# Side-chain swaps in a nanobody against a Fis-like protein

The target is a putative Fis-like DNA-binding protein from bacteria, possibly a single domain of it, and the binder is a 121-residue nanobody. All structures here are predictions, and every verdict on binding is computed from them rather than measured.

Target sequence: MAKSARNKTPVKKHSAPRTGAATVRVKNPPLRDYTEEALQKYFGDLNGHRPGDLYELVLGEIEEPLFKTVLDYTKGNQSVAAEILGINRATLRKKLRHYQLLG

Starting nanobody: EVQLVESGGGLVQAGGFLRLSCELRGSSYSPKNMAWFRQAPGKEREFVAGMFGVIIYAEFVKGRFTISRDNAKSTVYLQMSSLKPEDTAIYFCARLLFFGISRNSLDYYYWGRGTQVTVSS

Co-folded model of the target and the binder:
Amino acid sequence: MAKSARNKTPVKKHSAPRTGAATVRVKNPPLRDYTEEALQKYFGDLNGHRPGDLYELVLGEIEEPLFKTVLDYTKGNQSVAAEILGINRATLRKKLRHYQLLG
Amino acid sequence: EVQLVESGGGLVQAGGFLRLSCELRGSSYSPKNMAWFRQAPGKEREFVAGMFGVIIYAEFVKGRFTISRDNAKSTVYLQMSSLKPEDTAIYFCARLLFFGISRNSLDYYYWGRGTQVTVSS
Repeated sequence: MAKSARNKTPVKKHSAPRTGAATVRVKNPPLRDYTEEALQKYFGDLNGHRPGDLYELVLGEIEEPLFKTVLDYTKGNQSVAAEILGINRATLRKKLRHYQLLG
Repeated sequence: EVQLVESGGGLVQAGGFLRLSCELRGSSYSPKNMAWFRQAPGKEREFVAGMFGVIIYAEFVKGRFTISRDNAKSTVYLQMSSLKPEDTAIYFCARLLFFGISRNSLDYYYWGRGTQVTVSS
């Protein structure tokens, strides 16, 4: 069966920022777009290898500094950190152990 | 401010072995998305081995080197054996800007200062 990808315009237009008297210049691509592009490239570069721990490989780049920074902000108070993060404390504790942030 | 500190280089006879270490300092981040590069005098920096959710070695390694990590010590290792004079170079560890698989030194954001490996005949 021939699989035909539906023709679609791949060009994505961003509206110029509406700032009245000033123009906001975005220096870096949005994190979501950069992440998607990096993932597409990653899968293209595997050359038949099967990756392990992709979740940690990608999410760890964000989760680890997120948890470290919030812990620093709360001076190690995990209950307050969990509240700030919007996750339950048991989940936070598991993540902190995984990233070796329990000290 | 992430700092990569290489160690373990030195002078060794051909056929010998060395273990290089790369410690991540200034943060407690796990060692991932990292690679070893090397640069001989007058040559361009070239990829040696990397950890990207898969382990990738340069062709010239041919099973002589092993990359590994110790998360508790925030350290990546390069175990080098069957060393040849051609392996003489400054060895650097580096970390990608984000994540990926790359043999291209231009994709790496953090670099150590390097450690000299000299293999005599």

Residues are numbered sequentially along each chain, not by an antibody scheme. The starting design meets a largely helical surface with all three CDR loops. In CDR1, Y29 lies against target E64 and P65, K32 forms salt bridges with target E61 and E64, and N33 hydrogen-bonds to E61. CDR2 follows the target loop around H49, P51 and G52. In CDR3, R95 pairs with target E61, while F98, F99 and I101 cover a mostly hydrophobic patch that includes target Y34, L39, Y42, L46 and V58.

Each round applies one or two swaps to the working design, the best so far, and is judged against it.

## CDR2 and the loops on either side

Round 1 swaps F to W at position 52, and the modelled interface holds about level. Both residues hydrogen-bond to target Y42 through the backbone, which asks for no particular ring. Binder K32 loses some contacts, including its salt bridge with target E64. The working design keeps F52.

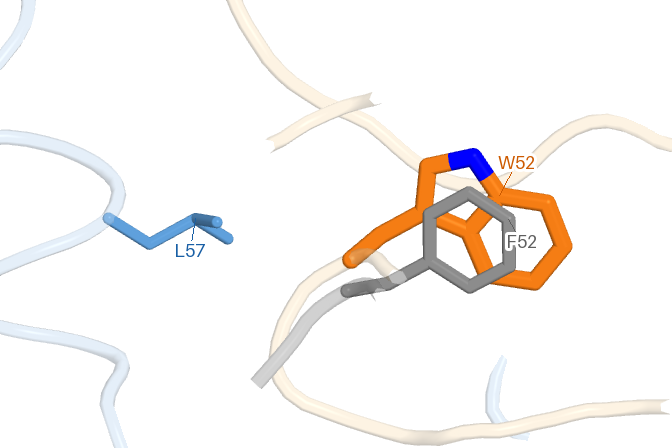
F to W at position 52 beside target L57, with the old side chain gray, the new one orange and target residues blue. Only one of the repeated predictions is pictured each time, with dashes for its possible hydrogen bonds; the text counts only contacts that most of the models share.

In round 2, I to M at position 56 and F to Y at position 99 together make the modelled interface deteriorate. I56 had rested on target H49, and F99 on target A38, L39, Y42 and V58. The variant cannot be placed with confidence. A hydroxyl may be unwelcome in that greasy site, but the swaps cannot be judged separately, and neither is kept.

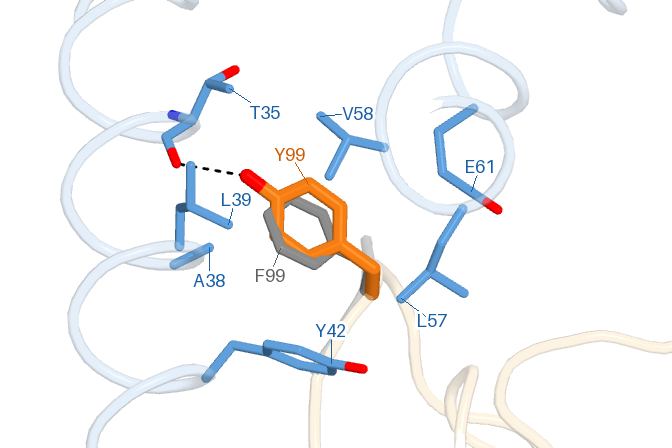
F to Y at position 99, with target A38, L39, Y42 and V58.

Round 3 combines S to N at position 30 with F to L at position 52. The modelled interface deteriorates sharply, and both are dropped. The original residues made backbone hydrogen bonds, S30 to target E64 and F52 to target Y42. Such bonds could in principle survive either swap, so with no reliable pose the loss remains unexplained.

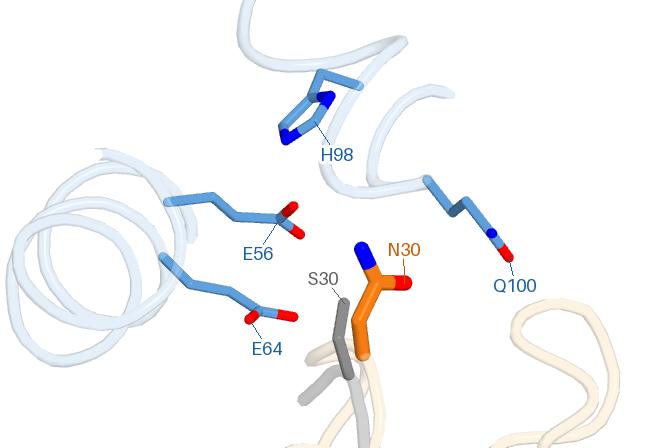
S to N at position 30, laid onto the earlier pose, with target E56, E64, H98 and Q100.

With G to L at position 53 and F to W at position 99 in round 4, the modelled interface deteriorates severely. Binder G53 had bonded backbone to backbone with target G52, and F99 occupied the hydrophobic patch. Added bulk could crowd either site, though no dependable pose emerges to show it. Both swaps are set aside.

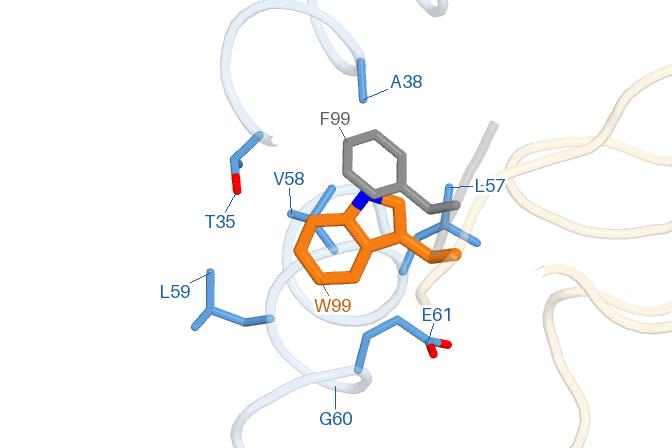
F to W at position 99, laid onto the earlier pose, with target T35, A38, L57 and V58.

Round 5 swaps N to D at position 33 and I to Y at position 101, and the modelled interface deteriorates greatly. N33 had touched target L57 and hydrogen-bonded to E61, where an aspartate would be expected to meet repulsion. I101 had lain against target Y42, D45 and L46. The new pose is uncertain, either swap could be responsible, and neither is retained.

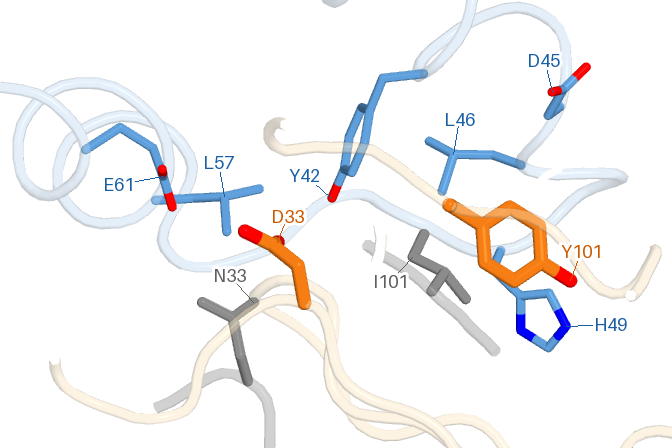
N to D at position 33 and I to Y at position 101, with target Y42, D45, L46, L57 and E61.

## The acidic helix and its neighbouring loops

Round 6 swaps K to R at position 32 and R to K at position 95, and the modelled interface improves. K32 had paired with target E61 and E64. In a shifted pose, R32 pairs with E56 and E64 and hydrogen-bonds to the backbone of G60, while K95 preserves the salt bridge to E61. Binder N33 also gains a bond to the backbone of target L57. Arginine's broad, multi-donor head plausibly suits this acidic surface, but the credit belongs to the pair. Both enter the working design.

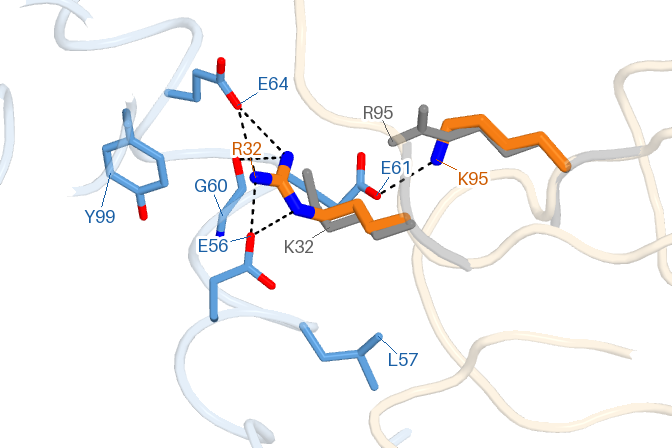
K to R at position 32 and R to K at position 95, with the old binder laid onto the new pose beside target E56, G60, E61 and E64.

The modelled interface deteriorates in round 7, which swaps V to G at position 54. Valine had leaned on target H49, and the glycine variant has no settled pose. Removing the side chain probably costs that packing and may loosen CDR2. V54 stays.

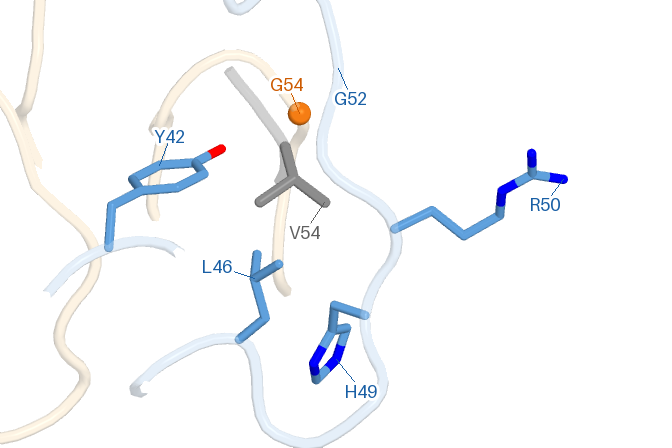
V to G at position 54, with target L46, H49 and G52.

Round 8 pairs Y to V at position 29 with Y to F at position 108, leaving the modelled interface essentially unchanged. Y29 had covered target E64, P65 and K68. As the pose shifts, valine touches only E64 but adds a backbone hydrogen bond to it, perhaps an even trade. Neither residue at binder position 108 has a lasting target contact. The swaps are not adopted.

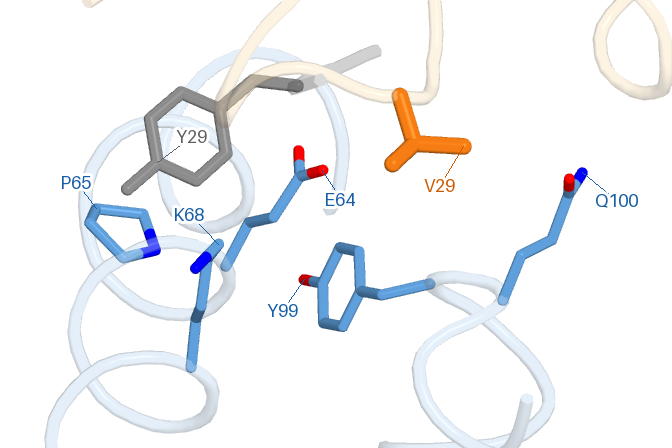
Y to V at position 29, with target E64, P65 and K68.

In round 9 the swap is Y to H at position 29, and the modelled interface improves. Tyrosine's packing gives way to backbone hydrogen bonds with target E64 and Q100. The pose moves, binder S28 bonds to target E64, and the framework backbone at N71 reaches target Q100. Binder R32 exchanges target E56 for E61. Since valine also bonded to E64 without a gain, the wider network reaching Q100 is the likelier advantage. H29 is carried forward.

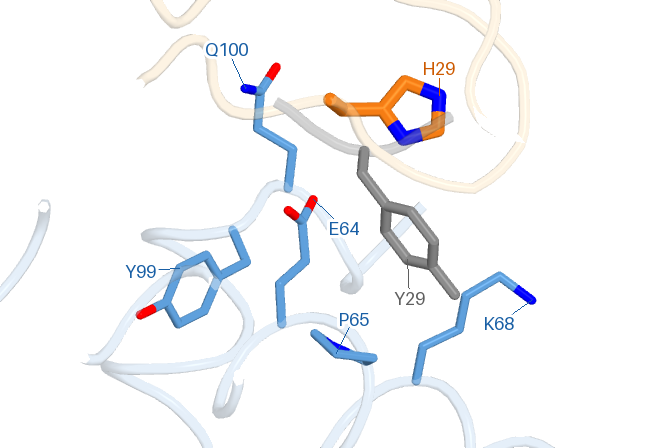
Y to H at position 29, with target E64, P65, K68 and Q100.

## Contacts around target Y42 and L57

Round 10 swaps G to T at position 100, and the modelled interface deteriorates markedly. The glycine only grazes target Y42, and the threonine variant yields no trustworthy pose. With so little direct contact at stake, glycine may matter by letting CDR3 bend between F99 and I101. It remains in place.

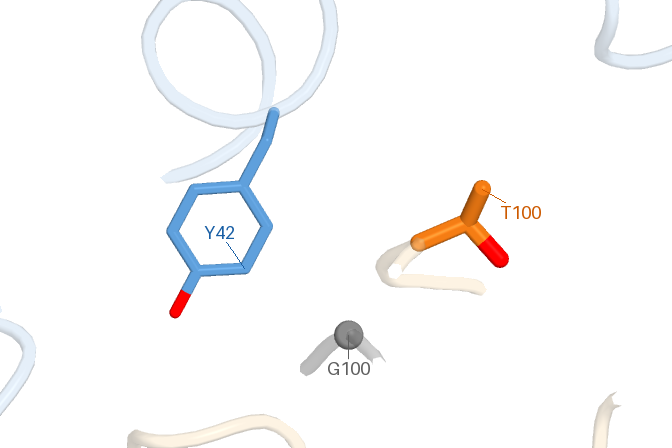
G to T at position 100, with target Y42.

After R to Y at position 32 and I to F at position 101 in round 11, the modelled interface deteriorates. Tyrosine lies against target D53, E56 and L57, without arginine's salt bridges to E61 and E64 or its bond to G60. F101 touches the same target residues as isoleucine. The lost charge pairing is the more visible explanation, although it is not tested alone. Neither swap is kept.

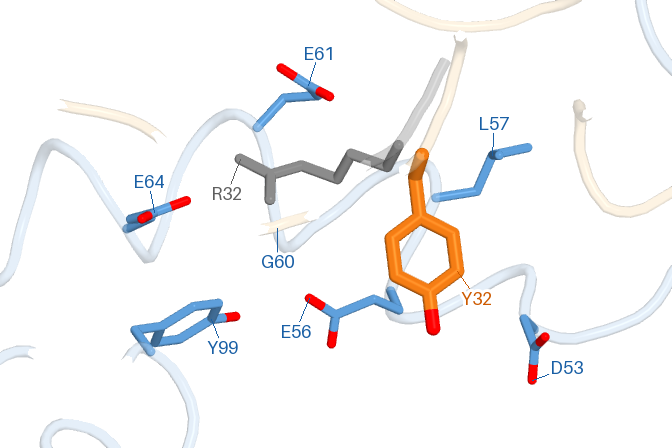
R to Y at position 32, with target D53, E56, L57, E61 and E64.

Round 12 swaps F to W at position 52 and I to D at position 55; the modelled interface improves. W52 keeps the backbone bond to target Y42. I55 had only brushed target H49, and D55 has no persistent contact, so the contacts do not explain the gain. W52 alone was neutral in round 1, but in a different background, which leaves the credit unassigned. Both join the working design.

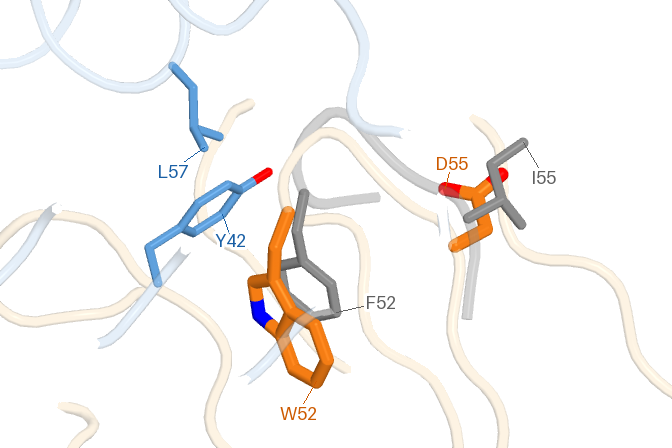
F to W at position 52 and I to D at position 55, with target Y42 and L57.

## CDR1 and the target's C-terminal end

Round 13 brings S to Y at position 30 and G to M at position 53, and the modelled interface deteriorates steeply. S30 had made only glancing contact with target E56, E64 and H98 through Q100, while G53 held its backbone bond to target G52. No pose is convincing. As in round 4, crowding at position 53 is plausible but not isolated. Both swaps are discarded.

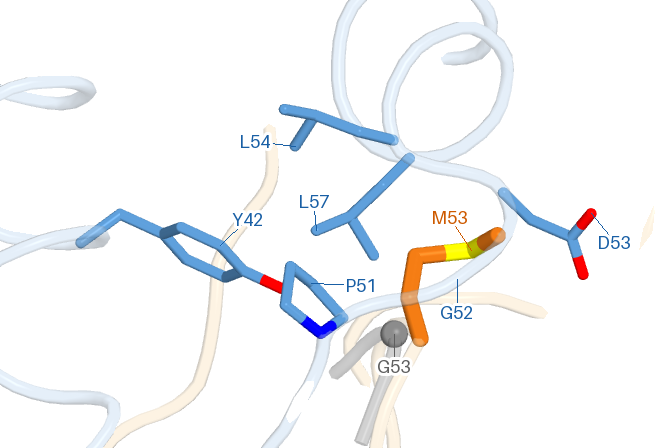
G to M at position 53, laid onto the earlier pose, with target Y42, P51, G52 and L57.

S to T at position 30, in round 14, makes no appreciable difference to the modelled interface. Threonine turns serine's faint contacts into a hydrogen bond with the backbone of target H98. The site appears to accept another small hydroxyl residue, but an extra bond need not bring a gain. S30 stays.

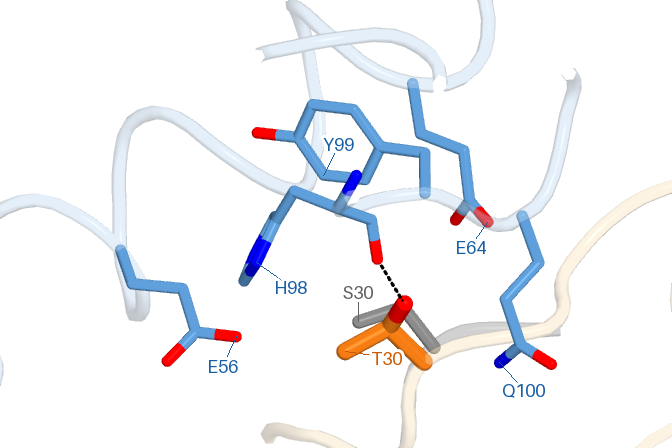
S to T at position 30, with target E64, H98 and Q100.

In round 15, S to H at position 30 accompanies I to E at position 101, and the modelled interface deteriorates heavily. H30 touches target Y99 and bonds to Q100, but the pose shifts and binder H29 loses its own bond to Q100. E101 gives up isoleucine's contact with target L46 and puts a negative charge near target D45. Both repulsion and CDR1 rearrangement may contribute, and neither swap is taken up.

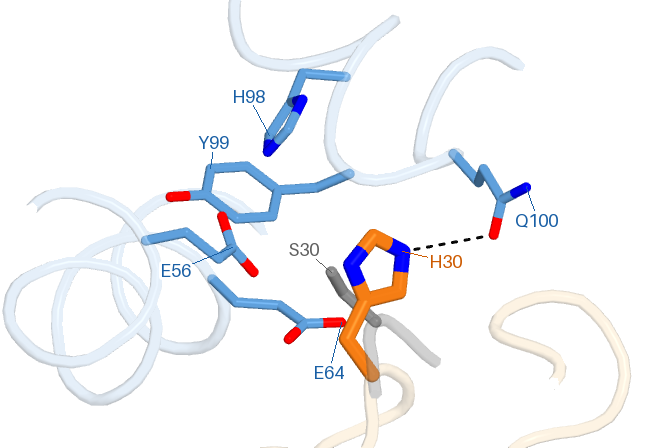
S to H at position 30, with target H98, Y99 and Q100.

Round 16 swaps H to Y at position 29 and G to S at position 100. The modelled interface deteriorates by a wide margin. Tyrosine returns to target E64, P65 and K68, without histidine's backbone bonds. In the altered pose, binder S28 loses target E64 and binder N33 loses target L57. S100, like glycine, hardly reaches target Y42. The working design is unchanged.

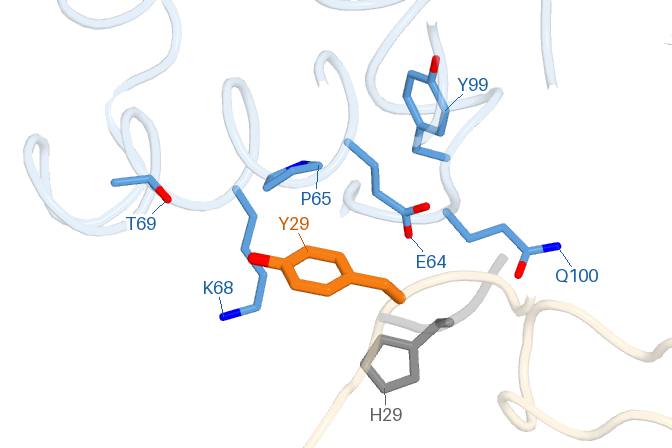
H to Y at position 29, with target E64, P65, K68 and Q100.

Round 17 makes the H to Y swap at position 29 alone, and the modelled interface deteriorates, though less steeply. Tyrosine again lies on target E64, P65 and K68, and the bonds that binder S28, H29 and N71 made to target E64 and Q100 disappear. H29 is retained. The larger loss in round 16 suggests a separate cost for serine at position 100, in line with threonine in round 10.

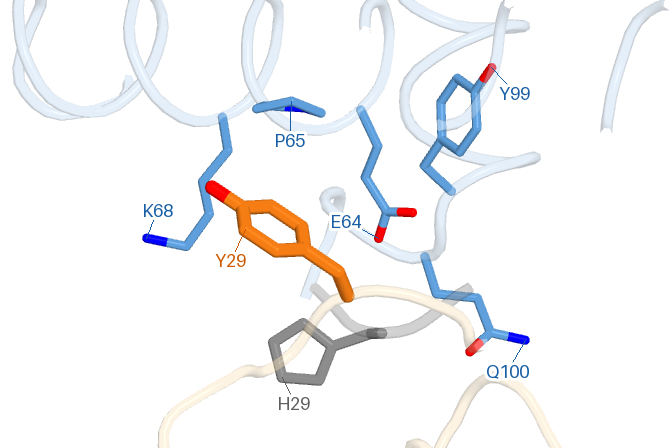
H to Y at position 29 as a single swap, with target E64, P65, K68 and Q100.

## The hydrophobic patch and the adjoining target loop

With F to L at position 98 and I to L at position 101 in round 18, the modelled interface deteriorates sharply. F98 had spanned target Y34, T35, E61 and I62, whereas leucine keeps only Y34, adding a backbone bond to it. L101 retains target Y42 but loses D45 and L46. The pose changes and CDR1 loses bonds to target E64 and Q100. Shape, as well as hydrophobicity, seems to matter at one or both sites. Neither swap is kept.

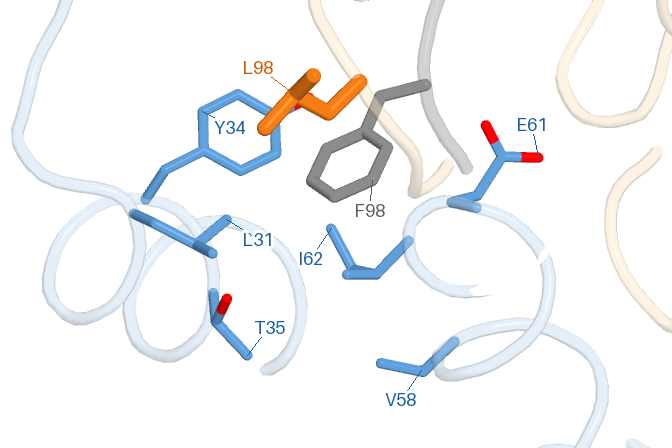
F to L at position 98, with target Y34, T35, E61 and I62.

Round 19 swaps G to D at position 53, and the modelled interface deteriorates severely. In place of glycine's backbone-to-backbone bond, the aspartate hydrogen-bonds to target Y42 and the G52 backbone and presses against P51, L54 and L57. Despite these added contacts, the pose shifts and binder S28 and H29 lose their bonds to target E64 and Q100. Together with the leucine and methionine variants, this suggests that the original pose leaves little room for a side chain. G53 stays.

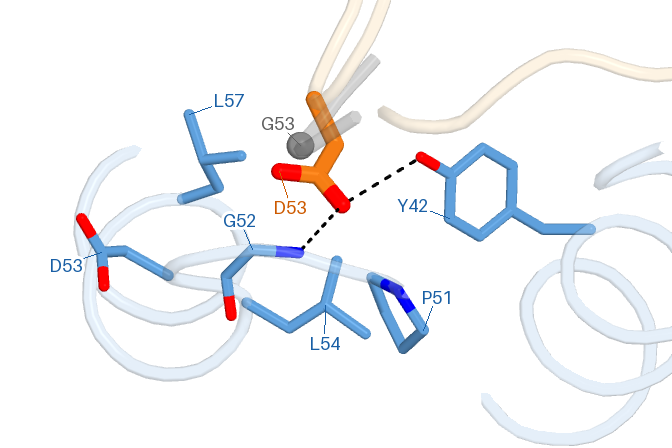
G to D at position 53, with target Y42, P51, G52, L54 and L57.

## What the target asks of a binder

The best design overall is the one from round 12, carrying H29, R32, W52, D55 and K95. Its modelled interface improves greatly on the start, although the prediction is only moderately confident.

Final nanobody: EVQLVESGGGLVQAGGFLRLSCELRGSSHSPRNMAWFRQAPGKEREFVAGMWGVDIYAEFVKGRFTISRDNAKSTVYLQMSSLKPEDTAIYFCAKLLFFGISRNSLDYYYWGRGTQVTVSS

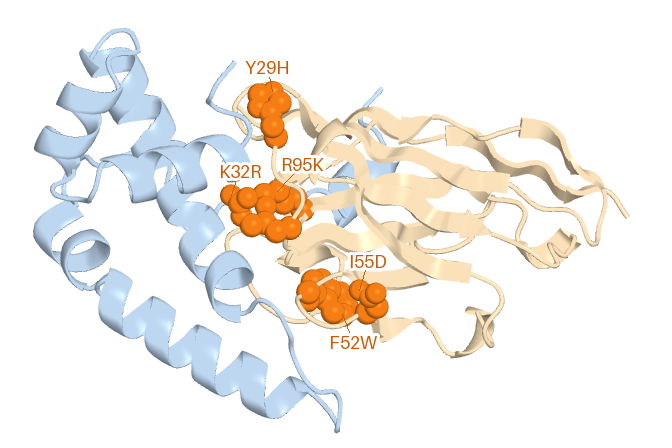
The final complex, with the target pale blue, the binder pale orange and the side chains that differ from the start as orange spheres.

Along the acidic helix, the predictions favor positive charge and hydrogen-bond donors. Binder R32 pairs with target E61 and E64, K95 with E61, and framework R69 with E56, while N33 bonds to E61 and the L57 backbone. They favor histidine over tyrosine at binder position 29, apparently because it lets CDR1 and the framework engage target E64 and Q100. Serine or threonine serves at position 30.

On the hydrophobic patch, the favored design keeps F98 against target Y34 and I62, F99 against A38, L39 and V58, and I101 against Y42 and L46. Every variant that alters these residues deteriorates, though each also carries a second swap. In CDR2, V54 supplies packing on target H49, and W52 with D55 is favored as a pair for reasons that are unclear.

The clearest things to avoid, according to the predictions, are replacing the glycines at binder positions 53 and 100 and removing the side chain at 54. Paired swaps also caution against losing the positive charge at 32, and against acidic residues at 33 and 101, which face target E61 and D45. New local contacts are a poor bargain in these models when they pull CDR1 away from its bonds to target E64 and Q100.